The target is a DUF3617 family protein from Pseudoduganella.

Target sequence: MLKCLLGAALTLAAMNASACTFSWHTYGENAIRNKLDDKIGAHVPDLYCKKFNKNHQIVIQFNAYTLNNMCVGHAIASIRKRGTETLQVNTRNAVVTDTNCRTSGGANELAAQASLNALDDLMSELDSWKVK

Starting nanobody, numbered sequentially along the chain: QVQLQESGGGLVQAGGSLRLSCAVSGSGFTIHEMDWYRQAPGKQRELVASLFRDGSTNYADSVKGRFTITRDNAKNTVYLQMNSLKPEDTAVYYCHAYVGGPGGRGAGDEYWGQGTQVTVSS

In silico complex, binder last:
């Protein structure tokens, strides 16, 4: 009897610990998305998965380019209701520049960083988001 | 590398039932979420049902109580049981998966099947 109660309590507590698998979509060059695939999970808190992921999707739009021997990365992070293509809730953006950069690969690194920065800004406001 | 293949579509009378299947093939992946979408001619694709990794589900209001999403882990297959079908359920139904590498946390890639036609006649 005591063993069953302890076993049940432990399994219930463990079920919530580690899985935040969220839906996301990107607009931009695949080379930039590829730099994000293994990094983006650390930038989405478990609270997002608990409160929003069932009905919403994270969207990241990114661009990279060179300008006068400077690399520029720009990104917009937002969320939208699943099954739609329109943005519905909160948008944040970021720009990252590097004056010692002249290659498209370097600019792509900046766009990936801008994407993570914009996402961090978006996620920093989770507790204050108004749900209809 | 992941492939999704729908089956089970067809013509059915209003009030009837149909079960769609989505077989998932490939290796080196973890399925985080399985969804069914549908698209009628001239309309946007809409989310119908979702099955999340924790076993929970979500349904569009228009299908709640009539449609049920389930999975068979042994066959790596997801089903959509559609009961009490109405003419407005007529659409191409698409299986969709959100798939990542091992480890479970994070974003993955979206994969779509080719679609299966469901036609509900009055």
């Amino acid at each position: 009897m005591l063993k069953c109660l302890l076993g049940a309590a432990l399994t219930l507590a463990a079920m919530n610990a580690s899985a935040c698998t969220f839906s996301w979509h990107t607009y931009g060059e695949n080379a930039i998305r590829n730099k994000l695939d293994d990094k983006i999970g650390a930038h989405v808190p478990d609270l997002y998965c608990k409160k929003f992921n069932k009905n919403h999707q994270i969207v990241i739009q990114f661009n990279a380019y060179t300008l006068n021997n400077m690399c520029v990365g720009h990104a917009i992070a937002s969320i939208r209701k699943r099954g739609t293509e329109t943005l519905q809730v909160n948008t944040r953006n970021a720009v990252v520049t590097d004056t010692n950069c002249r290659t498209s690969g370097g600019a792509n690194e900046l766009a990936a960083q801008a994407s993570l920065n914009a996402l961090d800004d978006l996620m920093s406001e989770l507790d204050s988001w108004k749900v209809k | 590398q992941v492939q999704l293949q729908e089956s089970g579509g067809g013509l059915v009378q209003a009030g009837g039932s149909l079960r769609l299947s989505c077989a998932v093939s490939g290796s080196g992946f973890t399925i985080h979420e399985m969804d069914w979408y549908r698209q009628a001619p001239g309309k946007q694709r809409e989310l119908v049902a979702s099955l999340f990794r924790d076993g929970s589900t979500n349904y569009a209001d228009s299908v709640k109580g009539r449609f049920t999403i389930t999975r068979d882990n042994a066959k790596n297959t997801v089903y959509l049981q559609m009961n009490s079908l109405k003419p407005e359920d007529t659409a191409v139904y698409y299986c969709h998966a959100y798939v990542g590498g091992p480890g479970g946390r994070g974003a993955g890639d979206e994969y779509w099947g080719q679609g299966t036609q469901v036609t509900v006649s009055s």

All structures and binding outcomes here are computed predictions, not measurements.

## Mutant 1: G108N

Gly108 sits in the binder's CDR3 and has no contacts to assign, since the starting design has no reliable pose. Could G108N give the binder a tighter hold on the target?

Result: Yes, a far tighter predicted hold. Asn108 rests against the target's Trp24 and hydrogen-bonds to its Asp37. The amide probably anchors the loop in a way glycine cannot. This mutant becomes the parent sequence.

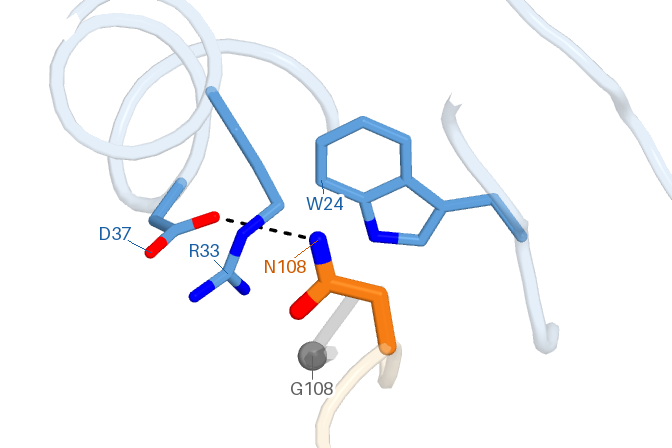
G108N beside the target's Trp24, Arg33 and Asp37, with the old side chain in gray, the new one in orange and target residues in blue. In every panel, a dashed line is a polar contact in that particular model; some don't hold up in repeat predictions, and the text doesn't count them.

## Mutant 2: T57I

Thr57, in CDR2, only grazes the target's Lys54. What is the expected binding outcome of T57I?

Result: Likely comparable to the parent sequence, which stays. Ile57 hydrogen-bonds to Lys54 through its own backbone, so the side chain probably matters little.

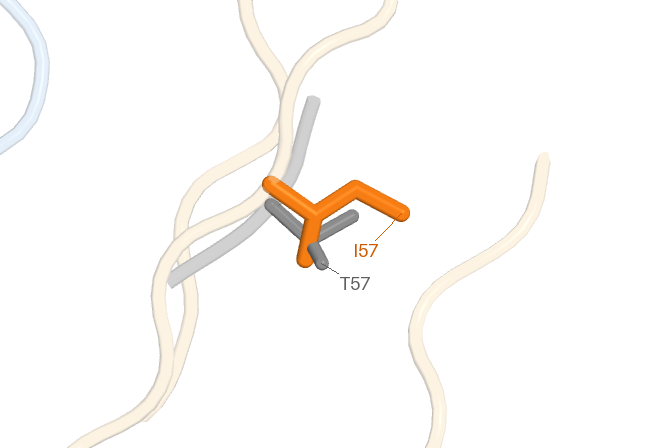
T57I, with no target residue close enough to be drawn.

## Mutant 3: M34E/N108W

Met34, in CDR1, lies against the target's Met15, while Asn108 contacts the target's Trp24 and Asp37. How does M34E/N108W change affinity?

Result: Probably lowers it sharply. No reliable pose remains, and both edits are dropped. Glutamate puts a charge at a greasy contact, and tryptophan replaces a small amide with a bulky ring. Either could be responsible.

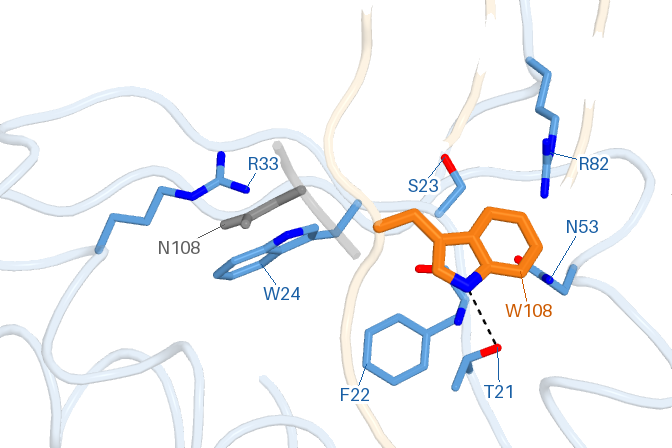
N108W, with target residues including Phe22, Trp24 and Arg33.

## Mutant 4: F52Y

Phe52, in CDR2, leans on the target's Lys54 and Arg82. Is the F52Y version a better binder than the parent sequence?

Result: No, it is predicted to be a far poorer binder. It has no convincing placement, and Phe52 stays. Tyrosine adds only a hydroxyl, which suggests the site lacks either room or a partner for a polar tip.

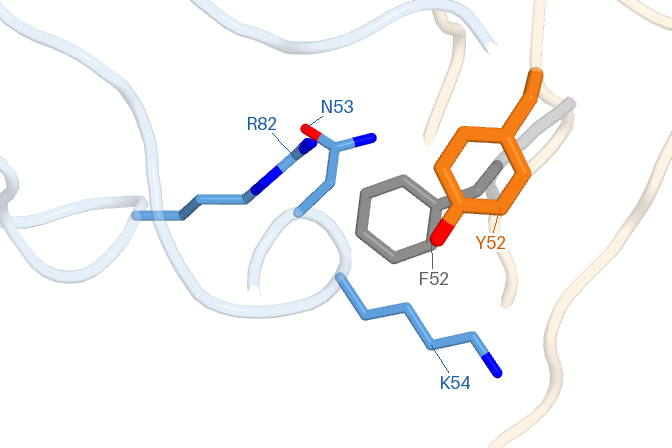
F52Y beside the target's Asn53, Lys54 and Arg82.

## Mutant 5: R53S

Arg53, in CDR2, touches the target's Met15 and Thr21, hydrogen-bonds to the Ala14 backbone and pairs backbone to backbone with Asn16. Is R53S tolerated without loss of affinity?

Result: Yes, with predicted affinity about unchanged. The pose shifts and Ser53 hydrogen-bonds to the target's Thr21, so the arginine's wider contacts appear replaceable. The parent sequence keeps Arg53.

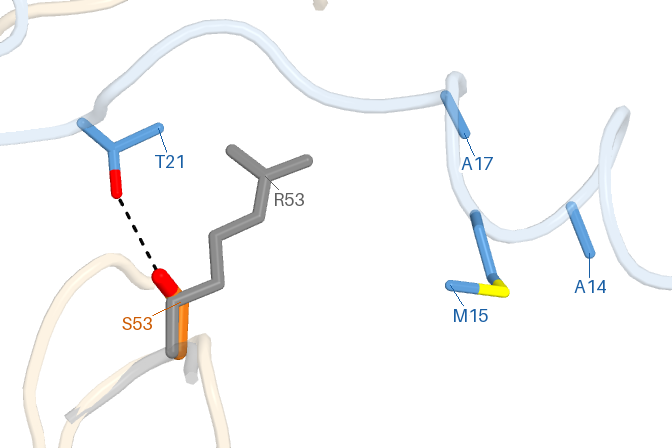
R53S near the target's Ala14, Met15, Ala17 and Thr21.

## Mutant 6: D109L

Asp109, in CDR3, forms a salt bridge with the target's Arg33. Could D109L tighten the binder's hold?

Result: No, the predicted hold stays similar, and the edit is not kept. Leu109 merely brushes Arg33. The salt bridge seems to add little, perhaps because water competes for both charges.

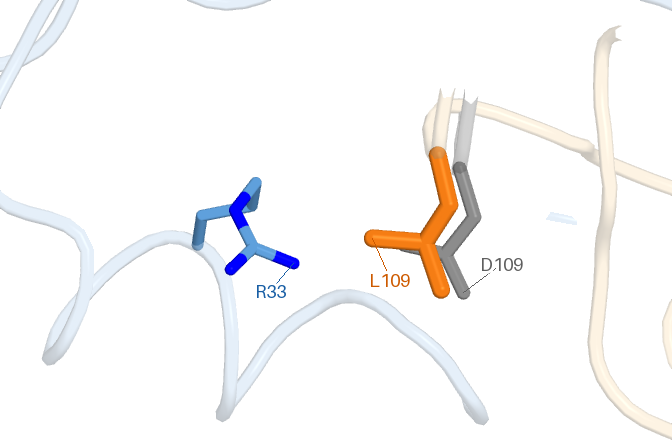
D109L beside the target's Arg33.

## Mutant 7: G26A/A107P

Gly26, in CDR1, skims the target's Gly7 and Ala8. Ala107, in CDR3, makes backbone hydrogen bonds with the target's strand at Phe22 and Trp24. What should we expect of G26A/A107P?

Result: Binding is likely much impaired. The pose becomes unreliable and neither edit is kept. Proline lacks the backbone NH that strand pairing uses, making it the likelier cause, though it is not tested alone.

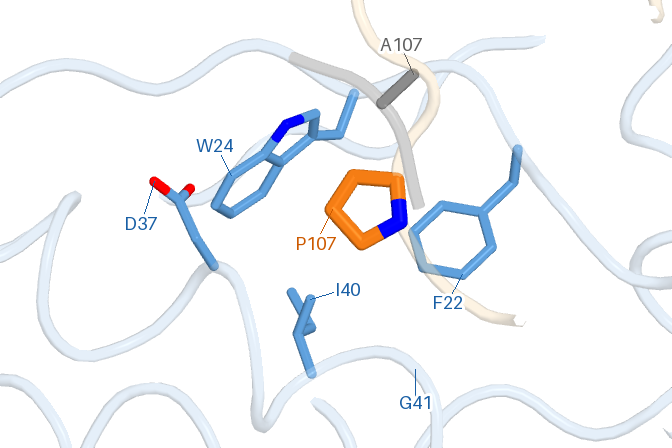
A107P, with target residues including Phe22, Trp24 and Ile40.

## Mutant 8: E33D

Glu33, in CDR1, hydrogen-bonds to the target's Ser23 and forms a salt bridge with its Arg82. What does E33D do to affinity?

Result: Probably lowers it greatly. No credible pose emerges, so Glu33 stays. Aspartate has the same charge but is one carbon shorter, and likely cannot reach both partners.

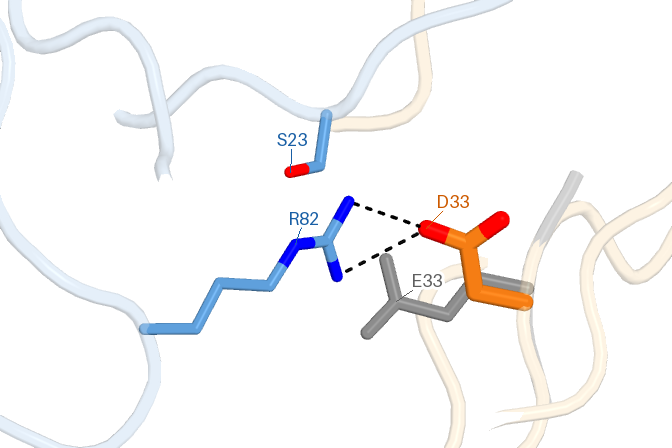
E33D with the target's Ser23 and Arg82.

## Mutant 9: G106D

Gly106, in CDR3, lightly touches the target's Phe22 and Trp24. Does G106D make a better binder?

Result: No, a far poorer one is predicted. The binder finds no settled position, and the edit is discarded. A carboxylate beside these aromatic rings would probably shed water without gaining a charged partner.

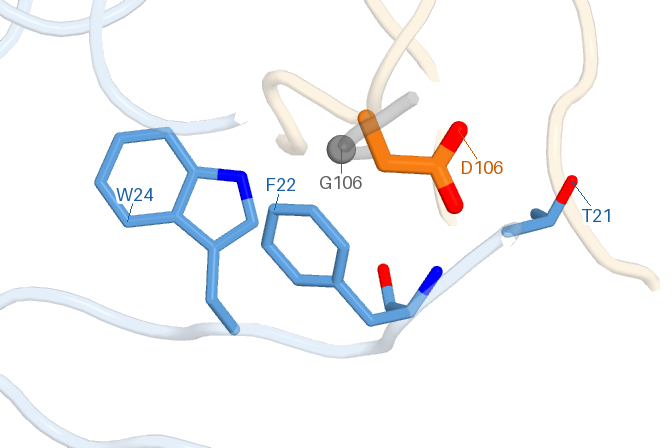
G106D near the target's Thr21, Phe22 and Trp24.

## Mutant 10: N58F/N108G

Asn58, in CDR2, hydrogen-bonds to the target's Asn55 and the backbone of its Lys54. Asn108 contacts the target's Trp24 and Asp37. Is N58F/N108G tolerated?

Result: No, much of the predicted affinity is lost, along with any dependable pose. Both edits remove a hydrogen-bonding amide, and this mutant cannot separate their effects. Neither is kept.

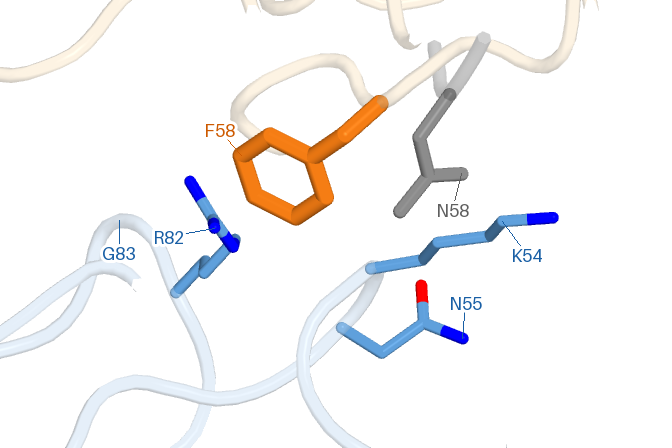
N58F near the target's Lys54, Asn55, Arg82 and Gly83.

## Mutant 11: Y98S/N108H

Tyr98, in CDR3, rests on the target's Ser23 and hydrogen-bonds to its Gln57. Asn108 sits against the target's Trp24 and bonds to its Asp37. Could Y98S/N108H give a tighter hold?

Result: No, a far looser hold is predicted. The pose is uncertain and the parent sequence stays. Serine lacks tyrosine's reach, while histidine may fit poorly in the amide's place. Either or both could explain it.

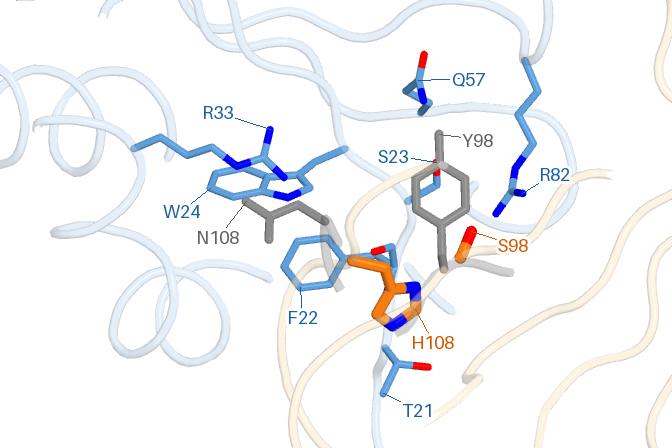
Y98S/N108H, with target residues including Ser23, Trp24, Arg33 and Gln57.

## Mutant 12: Y98S/R105N

Tyr98 contacts the target's Ser23 and Gln57. Arg105, also in CDR3, lies against the target's Cys20 and Gly41 and hydrogen-bonds to their backbones and that of Val44. It also forms a salt bridge with Asp46 and pairs backbone to backbone with Phe22. What is the expected outcome of Y98S/R105N?

Result: Binding is likely much impaired. With no trustworthy pose, the mutant is dropped. Asparagine has neither the length nor the charge for arginine's network, but Y98S appears in the previous mutant too and could be enough by itself.

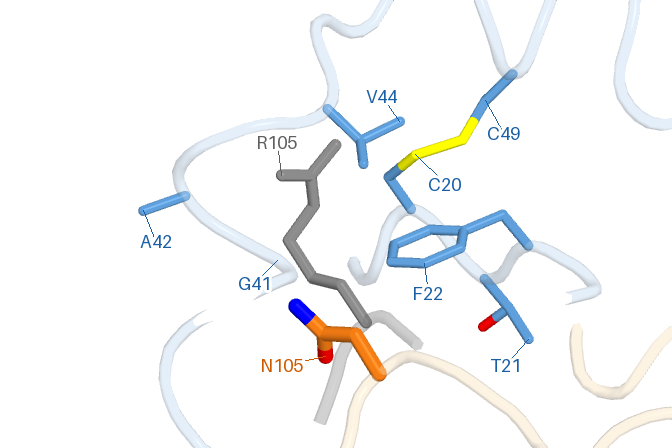
R105N, with target residues including Cys20, Phe22, Gly41 and Val44.

## Mutant 13: G26N/I31V

In CDR1, Gly26 skims the target's Gly7 and Ala8, and Ile31 lies against its Met15. How does G26N/I31V change affinity?

Result: Probably leaves it unchanged, so the parent sequence stays. The pose shifts, and neither new residue keeps a stable contact. These contacts with the target's N-terminal stretch therefore look dispensable. That position 26 accepts a side chain also strengthens the case against proline in mutant 7.

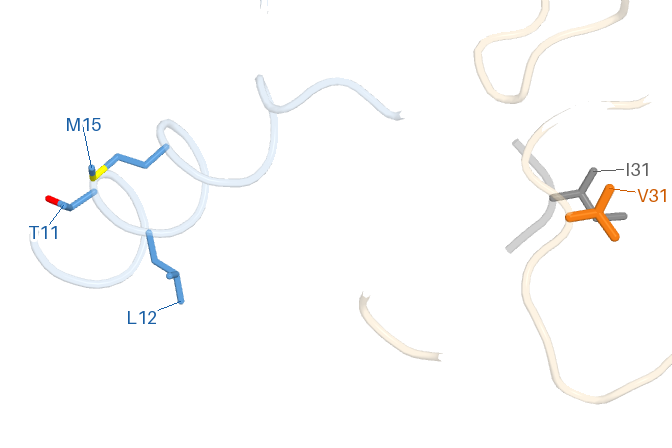
I31V near the target's Thr11, Leu12 and Met15.

## Mutant 14: G101R/G106A

In CDR3, Gly101 has no lasting target contact, and Gly106 lightly touches the target's Phe22 and Trp24. Is the G101R/G106A version a better binder?

Result: Yes, it is predicted to be the better binder, and it becomes the parent sequence. Arg101 forms a salt bridge with the target's Asp38, and Ala106 nestles against Phe22. A methyl group plausibly suits this aromatic spot where aspartate did not, and replacing glycines may steady the loop. Neither edit can claim the gain alone.

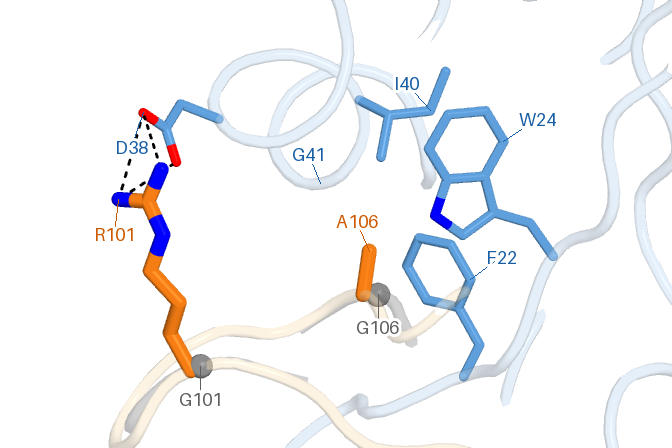
G101R/G106A, with target residues including Phe22, Trp24, Asp38 and Ile40.

## Mutant 15: H32N/D54Y

His32, in CDR1, rests on the target's Thr21, and Asp54, in CDR2, grazes its Ala17. Is H32N/D54Y tolerated without loss of affinity?

Result: No, predicted affinity falls steeply. No reliable pose remains, and both edits are dropped. Losing the histidine ring may weaken packing, or tyrosine may crowd the target, but the contacts do not settle which.

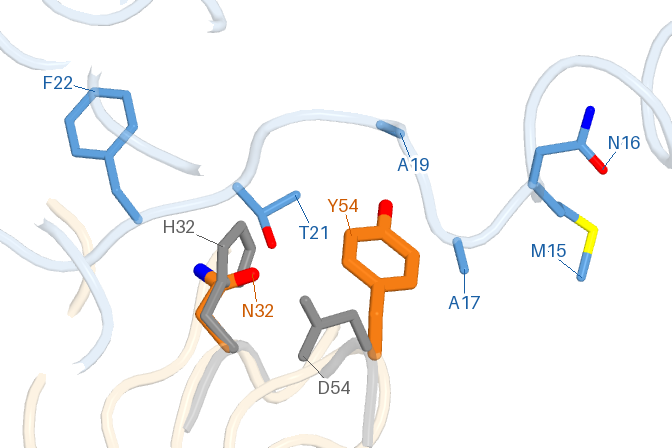
H32N/D54Y laid onto the parent sequence's pose, with target residues including Ala17, Thr21 and Phe22.

## Mutant 16: N108G

Asn108 lies against the target's Trp24 and hydrogen-bonds to its Asp37. Could N108G tighten the hold now that Arg101 and Ala106 are present?

Result: No, the predicted hold is far looser, and the pose can no longer be trusted. The newer edits evidently cannot replace the anchor that the amide seems to provide, so Asn108 stays. Its loss alone could also explain mutant 10.

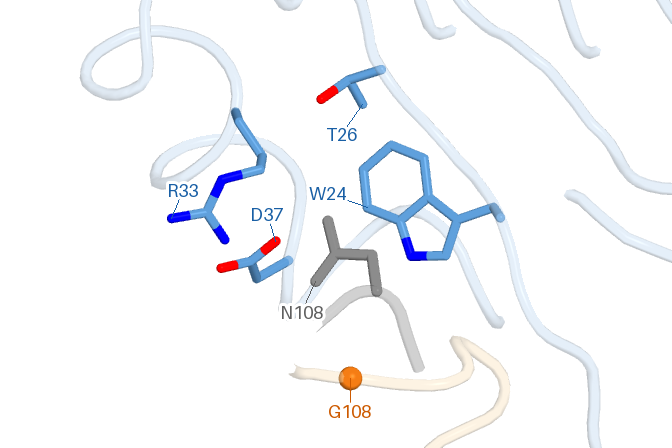
N108G laid onto the parent sequence's pose, near the target's Trp24, Thr26, Arg33 and Asp37.

## Mutant 17: F52L/E110Q

Phe52 leans on the target's Lys54 and Arg82, and Glu110, in CDR3, hydrogen-bonds to its His25. What is the expected binding outcome of F52L/E110Q?

Result: Likely improved, and this mutant becomes the parent sequence. Leu52 sits against the target's Asn53 and Arg82, while Gln110 keeps the His25 bond without a charge. As the pose shifts, the binder's Tyr98 gains a hydrogen bond to His25 and its Ala106 reaches the target's Ile40, while its Asn58 loses the bond to the Lys54 backbone. A smaller nonpolar residue at 52 may let the binder settle more snugly, consistent with the tyrosine result, but E110Q may contribute too.

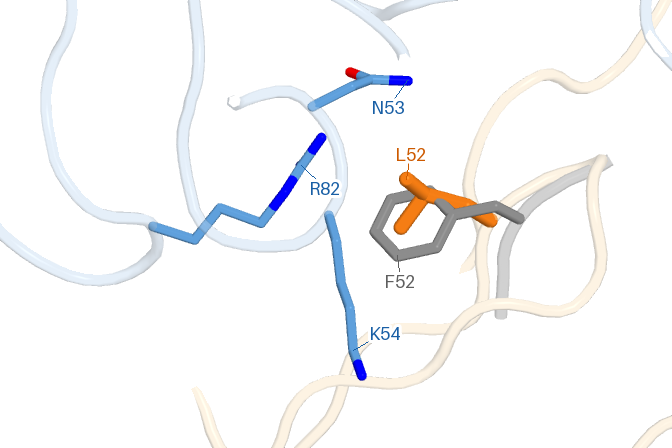
F52L beside the target's Asn53, Lys54 and Arg82.

## Mutant 18: A106D/N108D

Ala106 is tucked against the target's Phe22 and Ile40. Asn108 now lies against the target's Trp24 and Arg33, hydrogen-bonding to Arg33 and the Trp24 backbone. How does A106D/N108D change affinity?

Result: Probably lowers it, and neither edit is kept. The binder adopts a different pose, where Asp106 just brushes the target's Tyr27 and Asp108 has no stable contact. Charge likely suits the nonpolar spot at 106 poorly, as in mutant 9, and aspartate at 108 lacks the amide's hydrogen-bond donor.

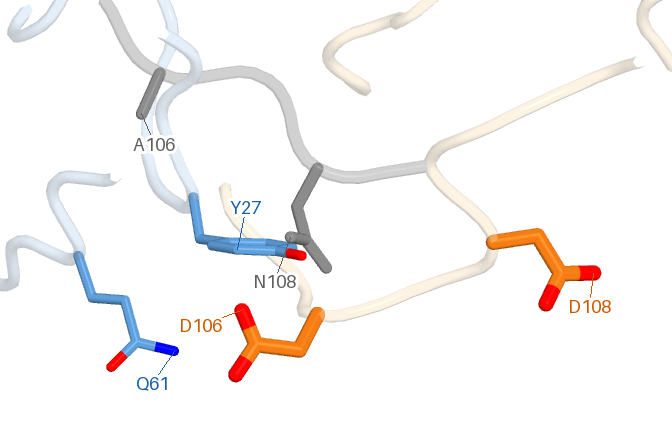
A106D/N108D with the previous binder laid onto the new pose, near the target's Tyr27 and Gln61.

## The final design

The best design overall is mutant 17, which carries F52L/G101R/G106A/G108N/E110Q. It is predicted to bind far better than the starting nanobody, with moderate confidence in the modelled interface.

Final sequence: QVQLQESGGGLVQAGGSLRLSCAVSGSGFTIHEMDWYRQAPGKQRELVASLLRDGSTNYADSVKGRFTITRDNAKNTVYLQMNSLKPEDTAVYYCHAYVGRPGGRAANDQYWGQGTQVTVSS

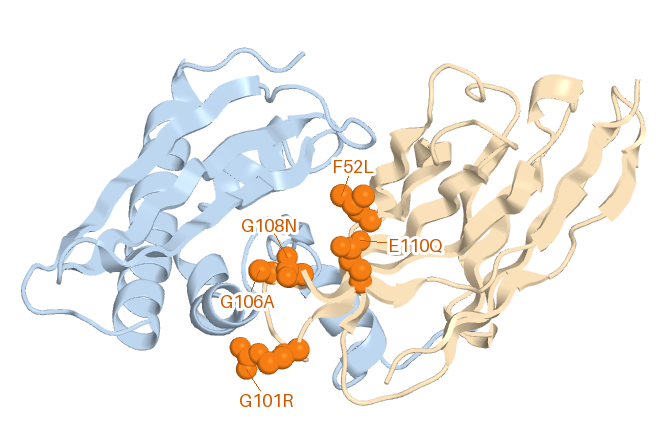
The whole final complex, with the target in pale blue, the binder in pale orange and side chains that differ from the start as orange spheres.

## What this target wants

The predictions favor a CDR3 that runs along the target's strand at Phe22 and Trp24, paired through the backbones of binder residues 105 and 107. Asparagine at 108 has the clearest support, with its small amide against the target's Trp24. They also favor glutamate at binder position 33, long enough to reach the target's Ser23 and Arg82.

Other preferences come from paired edits and are less certain. The binder seems to want a small nonpolar residue at 106 against the target's Phe22 and Ile40, and a compact one such as leucine at 52 against its Arg82. Arginines at 101 and 105 meet the target's Asp38 and Asp46. Tyrosine at 98 reaches the target's His25 and Gln57, and a neutral glutamine at 110 suffices to bond to His25.

The predictions argue against glycine at 108, aspartate at 33 or 106, tyrosine at 52 and probably proline at 107. Binder positions 26, 31, 53, 57 and 109 accept the substitutions tried with little predicted change, so they look like the safest places to vary.